# Tuning a minibinder against a bacterial ArsR regulator

The target was a bacterial DNA-binding transcriptional regulator of the ArsR family.

Target sequence: MAQYSAQLDGVFVALADPTRRAVVRRLGRGPASVGDLAREFPITLPSFMKHVRTLEANGLIRTIKSGRVRTCVLNRERLALVDDWLAEQHRIWEERTDRLERFVTDPDEENPR

Starting minibinder: MSRAERRRRERIAEIRELVEKIKAALAEAASPGKSPIERLEIDFEMEEYEREILEILAIMAEEEAEEEAEQ

Co-folded model of the target and the binder:
Amino acid sequence: MAQYSAQLDGVFVALADPTRRAVVRRLGRGPASVGDLAREFPITLPSFMKHVRTLEANGLIRTIKSGRVRTCVLNRERLALVDDWLAEQHRIWEERTDRLERFVTDPDEENPR
Amino acid sequence: MSRAERRRRERIAEIRELVEKIKAALAEAASPGKSPIERLEIDFEMEEYEREILEILAIMAEEEAEEEAEQ
């Protein structure tokens, strides 16, 4: 918890929405124009643009304009903060699961905390 | 078996089912090829299962206190 940065907080704000997670997942496969992305999602263009702006403001993507085309590119370094956080969470989950498994096996001897 | 014992066994069985879901989710999150987003979403699932377990444990504690007061 003391290891969290303002950058990681912004990442979690941006990724709280399932549409924004789907956009980031799609961009994991490679860059795409705003136009192509908008057609892949069943929402209005203004609503989609709000998501793009939120992702860019929190550093999850960059946009690059070349002529008429604006291309979204994933910021993999910012997304890597999530991987680091998840690695620590995995260890915590293993410890919790071991304790809970002992509890359901012998509930009179174990506190499931 | 008493009514209280039967109720307690049922709640432990509910917790056991949720523990199995968390174990399955942990294994899924560790599989090769999972993206950071997919792993995050699996973590969300595990957090939901944990909340359900905590609710069941709180109910069990309440029921045990009631049974002791009735003796």

Every structure and binding effect described here was computed rather than measured.

## Around the target's Trp93 and Arg21

The first candidate, L26Q in the binder's first helix, made the modelled interface deteriorate sharply. Leu26 had rested against the target's His90 and Trp93. Glutamine traded that packing for a hydrogen bond to the target's Thr97, and binder Pro36 lost touch with target Leu79. A polar amide was probably a poor substitute for a hydrocarbon side chain against those rings.

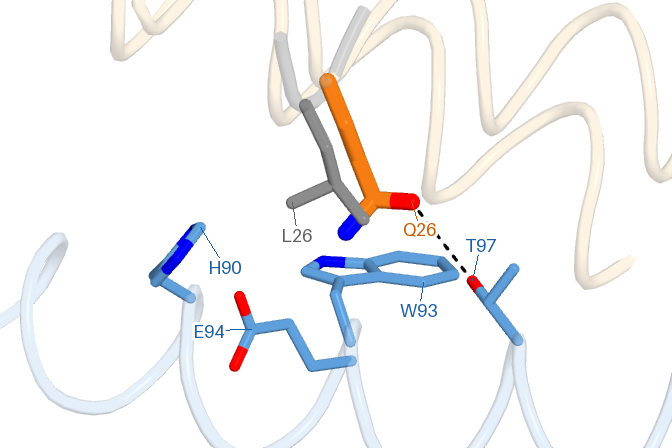
L26Q, with the old side chain in gray, the new one in orange and the target's His90, Trp93, Glu94 and Thr97 in blue. Throughout, dashed lines are the polar contacts of just the one model drawn; some don't hold up in repeat predictions, and the text doesn't count them.

M46I, in the second helix, was expected to reduce affinity greatly. Isoleucine still touched the target's Trp93, as methionine had, but binder Asp43 lost its hydrogen bond to that tryptophan and its contact with target Trp85. The branched side chain may have fitted less easily than flexible methionine, disturbing its neighbours.

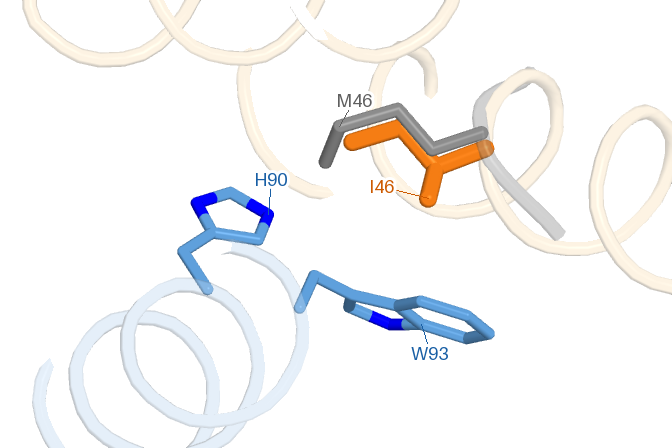
M46I beside the target's His90 and Trp93.

With I37R, near the start of the second helix, the modelled interface deteriorated severely. Ile37 had nestled among the target's Leu15, Arg21 and Val24, whereas the mutant could not be placed reliably on the target. Plausibly, a long, positive side chain suited neither the hydrophobic patch nor the arginine already there.

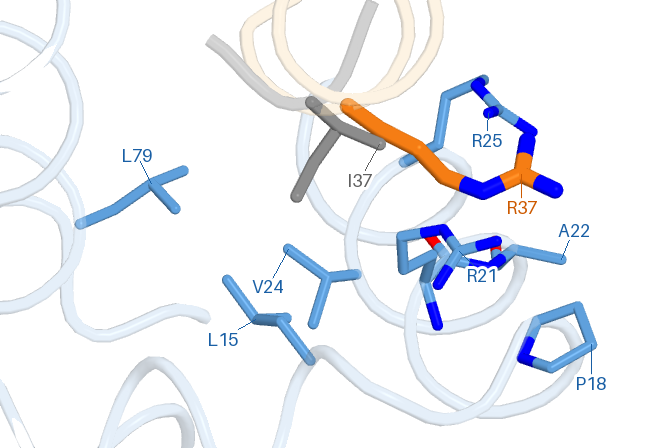
I37R laid onto the earlier design's pose, near the target's Leu15, Arg21, Val24 and Arg25.

## Alongside the target's Leu100

The second-helix pair E47Q/I53A left predicted affinity essentially unchanged. Glu47 had only grazed the target's Trp85 and Trp93, while glutamine settled against Trp93. Alanine kept the contact that Ile53 had made with target Leu100, and binder Met60 reached target Phe103. These shifts brought no net benefit, so the starting design remained the running best.

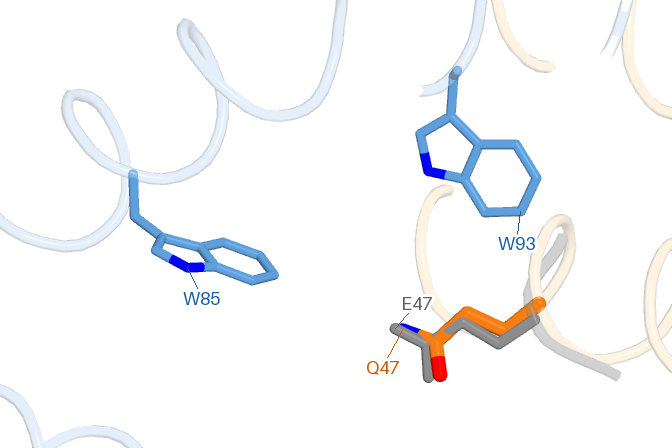
E47Q with the target's Trp85 and Trp93.

V19L, in the first helix, was expected to reduce affinity. Valine had touched the target's Leu100, and the longer leucine also reached Thr97 and Glu101. Binder Ile22 gained contact with target Thr97, but binder Lys23 lost it, and binder Ile12 left target Pro107. The extra reach may have come at the expense of neighbouring packing.

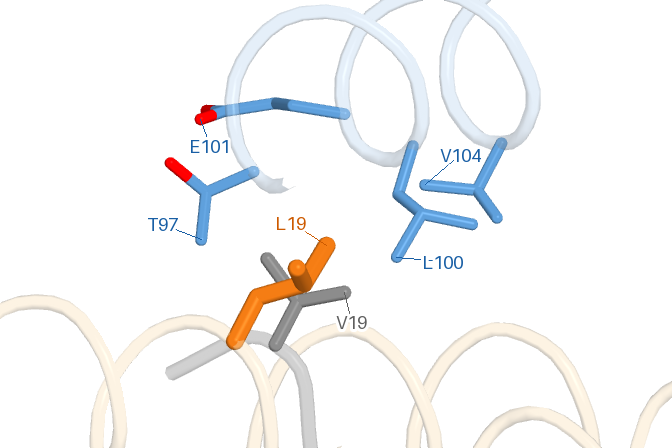
V19L among the target's Thr97, Leu100, Glu101 and Val104.

## The target's Arg21, Arg25 and His90

Combining one mutation from each helix, L26Y/I37E caused a steep deterioration of the modelled interface. No trustworthy bound arrangement emerged. Tyrosine put a bulky ring where leucine had met the target's His90 and Trp93, and glutamate put a charge where isoleucine had met its Leu15, Arg21 and Val24. Either could have been responsible.

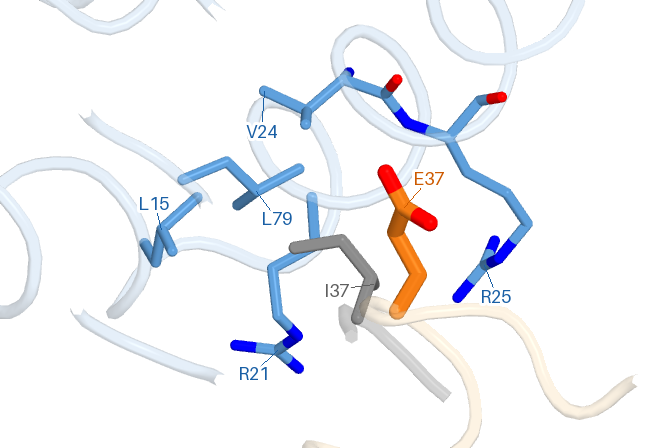
I37E superimposed on the earlier design's pose, with the target's Leu15, Arg21, Val24, Arg25 and Leu79.

A large reduction in affinity was expected for E41R/F44V, in the second helix. Glu41 had formed salt bridges with the target's Arg21 and Arg25, and Phe44 had lain against Arg21. The mutant's position on the target was too uncertain to interpret. Reversing the charge opposite those arginines probably created repulsion, although removing the aromatic ring could also have mattered.

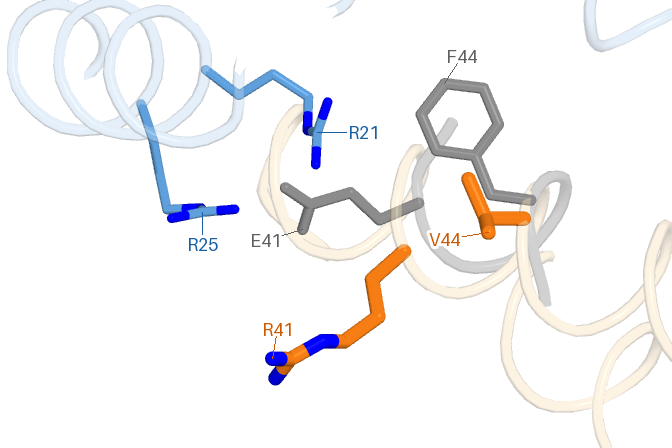
E41R/F44V laid onto the earlier design's pose, beside the target's Arg21 and Arg25.

Back in the first helix, L26F made the modelled interface deteriorate markedly. Phenylalanine kept leucine's contact with the target's His90 but met Glu94 instead of Trp93. Glutamine had also lost Trp93, which suggested that this position needed a shape able to reach the tryptophan, and that hydrophobicity alone was insufficient.

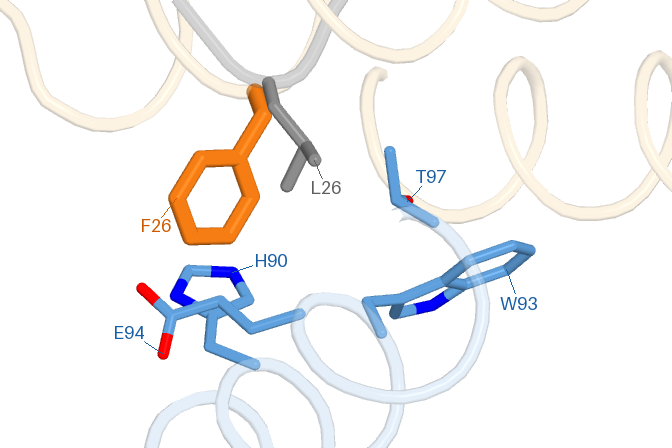
L26F with the target's His90, Trp93, Glu94 and Thr97.

## Along the target from Trp85 to Asp106

D43F/E50M made little difference to predicted affinity and was not kept. In the second helix, Asp43 had touched the target's Trp85 and Leu86 and hydrogen-bonded to Trp93, whereas phenylalanine lay against Leu86, Gln89 and Trp93. Methionine retained Glu50's packing with the target's Trp93 and Arg96 and added Leu100, but gave up the salt bridge to Arg96. New nonpolar contact may have roughly balanced the lost polar bonds.

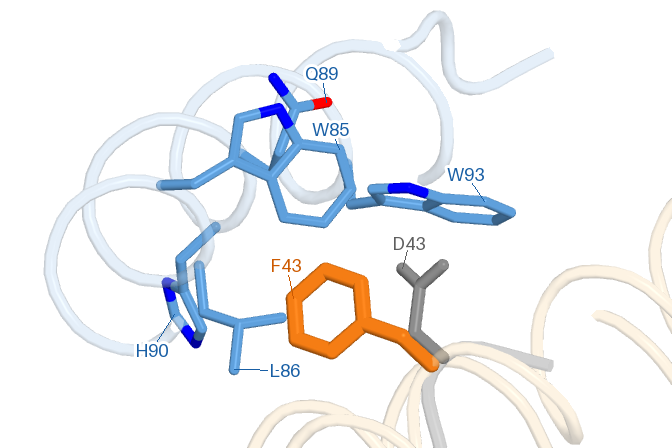
D43F among the target's Trp85, Leu86, Gln89, His90 and Trp93.

The first-helix pair V19I/K23E was expected to reduce affinity substantially. Isoleucine preserved valine's contact with target Leu100. Lys23, however, had formed a salt bridge with target Glu101, and its replacement set one negative charge near another. The salt bridge between binder Arg8 and target Asp108 also vanished. Charge reversal was the likelier cause, though it was not tested alone.

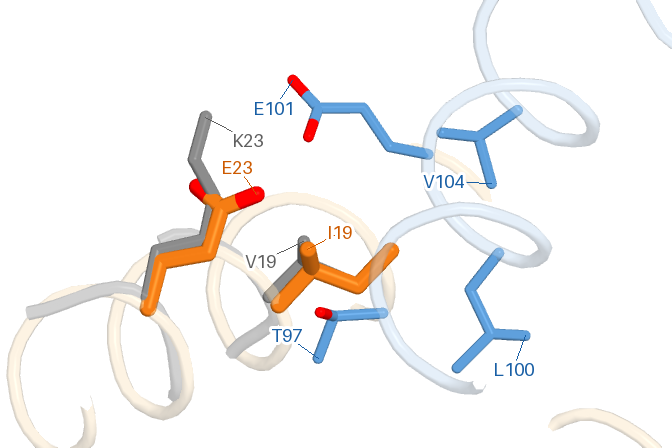
V19I/K23E opposite the target's Thr97, Leu100, Glu101 and Val104.

With I12K, earlier in the same helix, the modelled interface improved. Isoleucine had leaned on the target's Val104 and Pro107. Lysine lay along Phe103 and Val104 and hydrogen-bonded to the target backbone at Phe103 and Asp106, although binder Arg8 lost its salt bridge. A target helix ends here, and such ends expose carbonyl oxygens, so lysine probably offered both a chain for packing and a well-matched positive tip. This candidate became the running best.

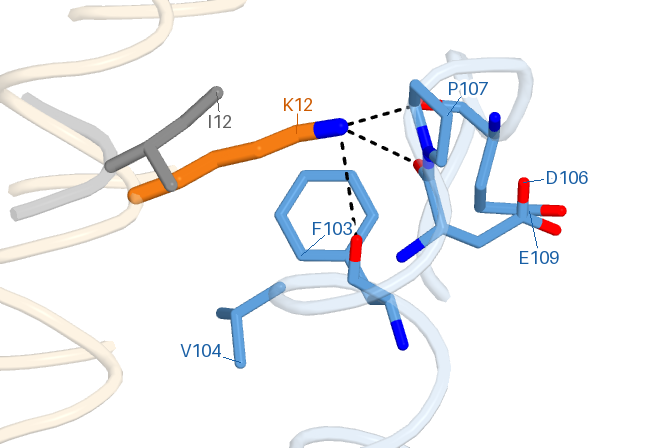
I12K near the target's Phe103, Val104, Asp106, Pro107 and Glu109.

## The face opposite the target's Trp93 and Arg96

Added to the I12K design, E47I/E50D made the modelled interface deteriorate heavily. Both second-helix positions still touched the target's Trp93, and aspartate kept glutamate's salt bridge to its Arg96. Binder Asp43 slipped away from target Trp85, but the contacts did not really explain so large a change.

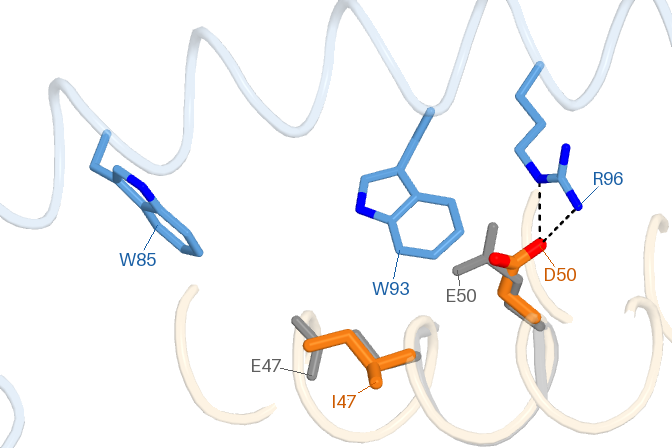
E47I/E50D with the target's Trp85, Trp93 and Arg96.

E38D/E50Y, also in the second helix, was expected to enhance affinity. Glu38 had lacked a stable partner, whereas aspartate formed a salt bridge with target Arg25, which binder Ile37 now touched too. Tyrosine surrendered Glu50's salt bridge but spread across the target's Trp93, Arg96 and Leu100. A broad ring suits such a surface, just as an acid suits arginine, so either mutation or both could have helped. The pair joined I12K in the running best.

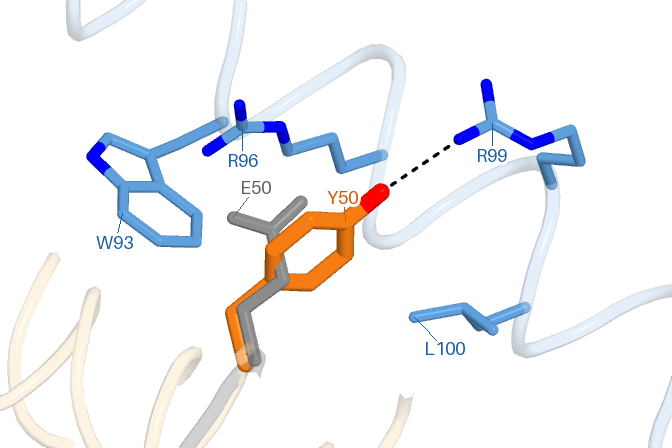
E50Y beside the target's Trp93, Arg96, Arg99 and Leu100.

## The target helix from His90 to Phe103

On this new background, V19L left the modelled interface about as good as before and was not retained. Leucine extended valine's contacts with the target's Thr97 and Leu100 to Glu101, while binder Ile22 and Lys23 lost Thr97. A new salt bridge from binder Arg16 to target Glu101 may explain why the mutation was better tolerated this time.

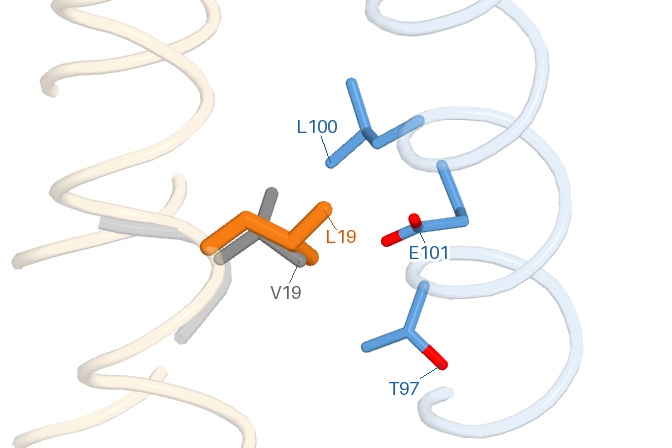
V19L with the target's Thr97, Leu100 and Glu101.

For M46L, in the second helix, the prediction was a large reduction in affinity. Leucine kept methionine's contact with the target's Trp93 and added His90. In the binder's other helix, however, Val19 lost target Thr97 and Leu100, and Ile22 lost target Trp93. As with isoleucine, a branched replacement seemed to preserve the local contact while unsettling others.

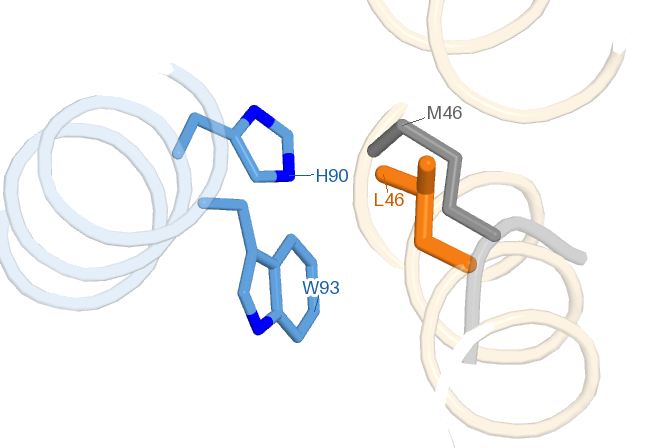
M46L next to the target's His90 and Trp93.

L26M had no clear effect on predicted affinity, and the running best kept its leucine. Methionine maintained this first-helix position's contact with the target's Trp93 and also reached Glu94. Unlike glutamine or phenylalanine, it was both nonpolar and pliable, which perhaps let it stand in for leucine.

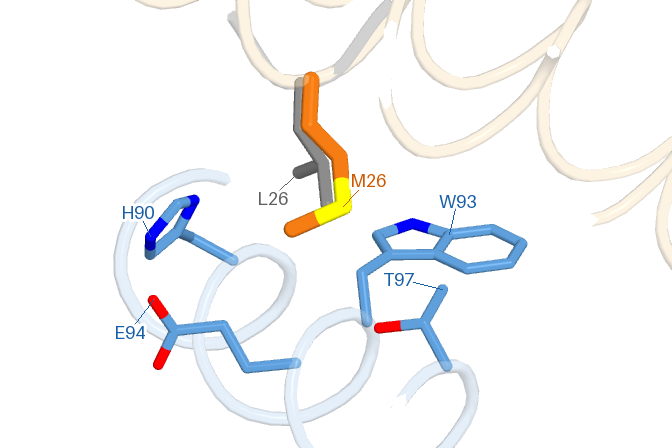
L26M among the target's His90, Trp93, Glu94 and Thr97.

One helical turn further along, A30Q neither improved nor worsened the modelled interface appreciably. Alanine had made no lasting contact, while glutamine packed against the target's His90 and hydrogen-bonded to it. Meanwhile, binder Asp43 lost target Leu86. A hydrogen bond at the rim may have gained little over bonding to water, and the mutation was not carried forward.

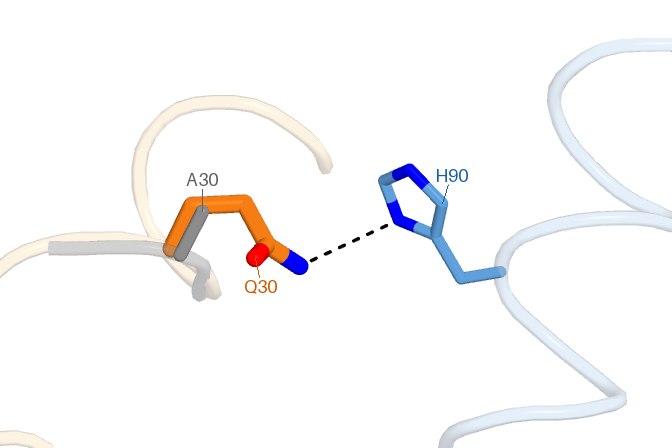
A30Q beside the target's His90.

The second-helix combination M46L/L57F was expected to reduce affinity. Leu46 stayed against the target's Trp93. Where Leu57 had touched the target's Phe103, phenylalanine also reached Leu100, Asn111 and Pro112, but binder Val19 and Ile22 lost target Thr97. The setback was smaller than with M46L alone, suggesting that Phe57 partly compensated, although L57F was never tried with Met46 in place.

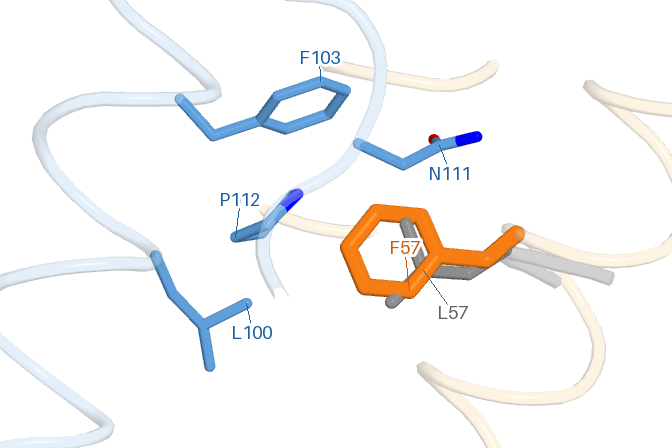
L57F with the target's Leu100, Phe103, Asn111 and Pro112.

## The whole interface

The best design overall carried I12K/E38D/E50Y, and its modelled interface was confidently predicted and greatly improved over the start.

Final sequence: MSRAERRRRERKAEIRELVEKIKAALAEAASPGKSPIDRLEIDFEMEEYYREILEILAIMAEEEAEEEAEQ

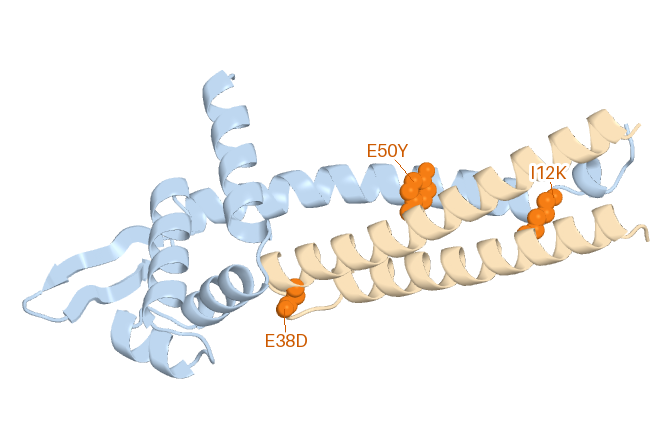
The final complex, with the target in pale blue, the binder in pale orange and the side chains changed by I12K/E38D/E50Y as orange spheres.

The predictions favored a binder that surrounded the target's Trp93, here with Ile22, Leu26, Met46, Glu47 and Tyr50, plus a hydrogen bond from Asp43. Shape appeared to matter: binder position 26 accepted leucine or methionine, while position 46 did best with unbranched methionine. Further along, the binder's Val19, Tyr50 and Ile53 covered target Leu100, and lysine at binder position 12 combined packing with hydrogen bonding at the end of the target helix.

Around the target's Leu15, Arg21 and Arg25, the favored binder placed hydrophobic Ile37 and Leu40 beside acidic Asp38 and Glu41, though Asp38 and Tyr50 were supported only as a pair. The predictions argued against glutamine or an aromatic ring at binder position 26, branched residues at 46 and a charge at 37. On the less direct evidence of paired mutations, they also favored keeping binder position 23 positive opposite the target's Glu101, and position 41 negative opposite its arginines.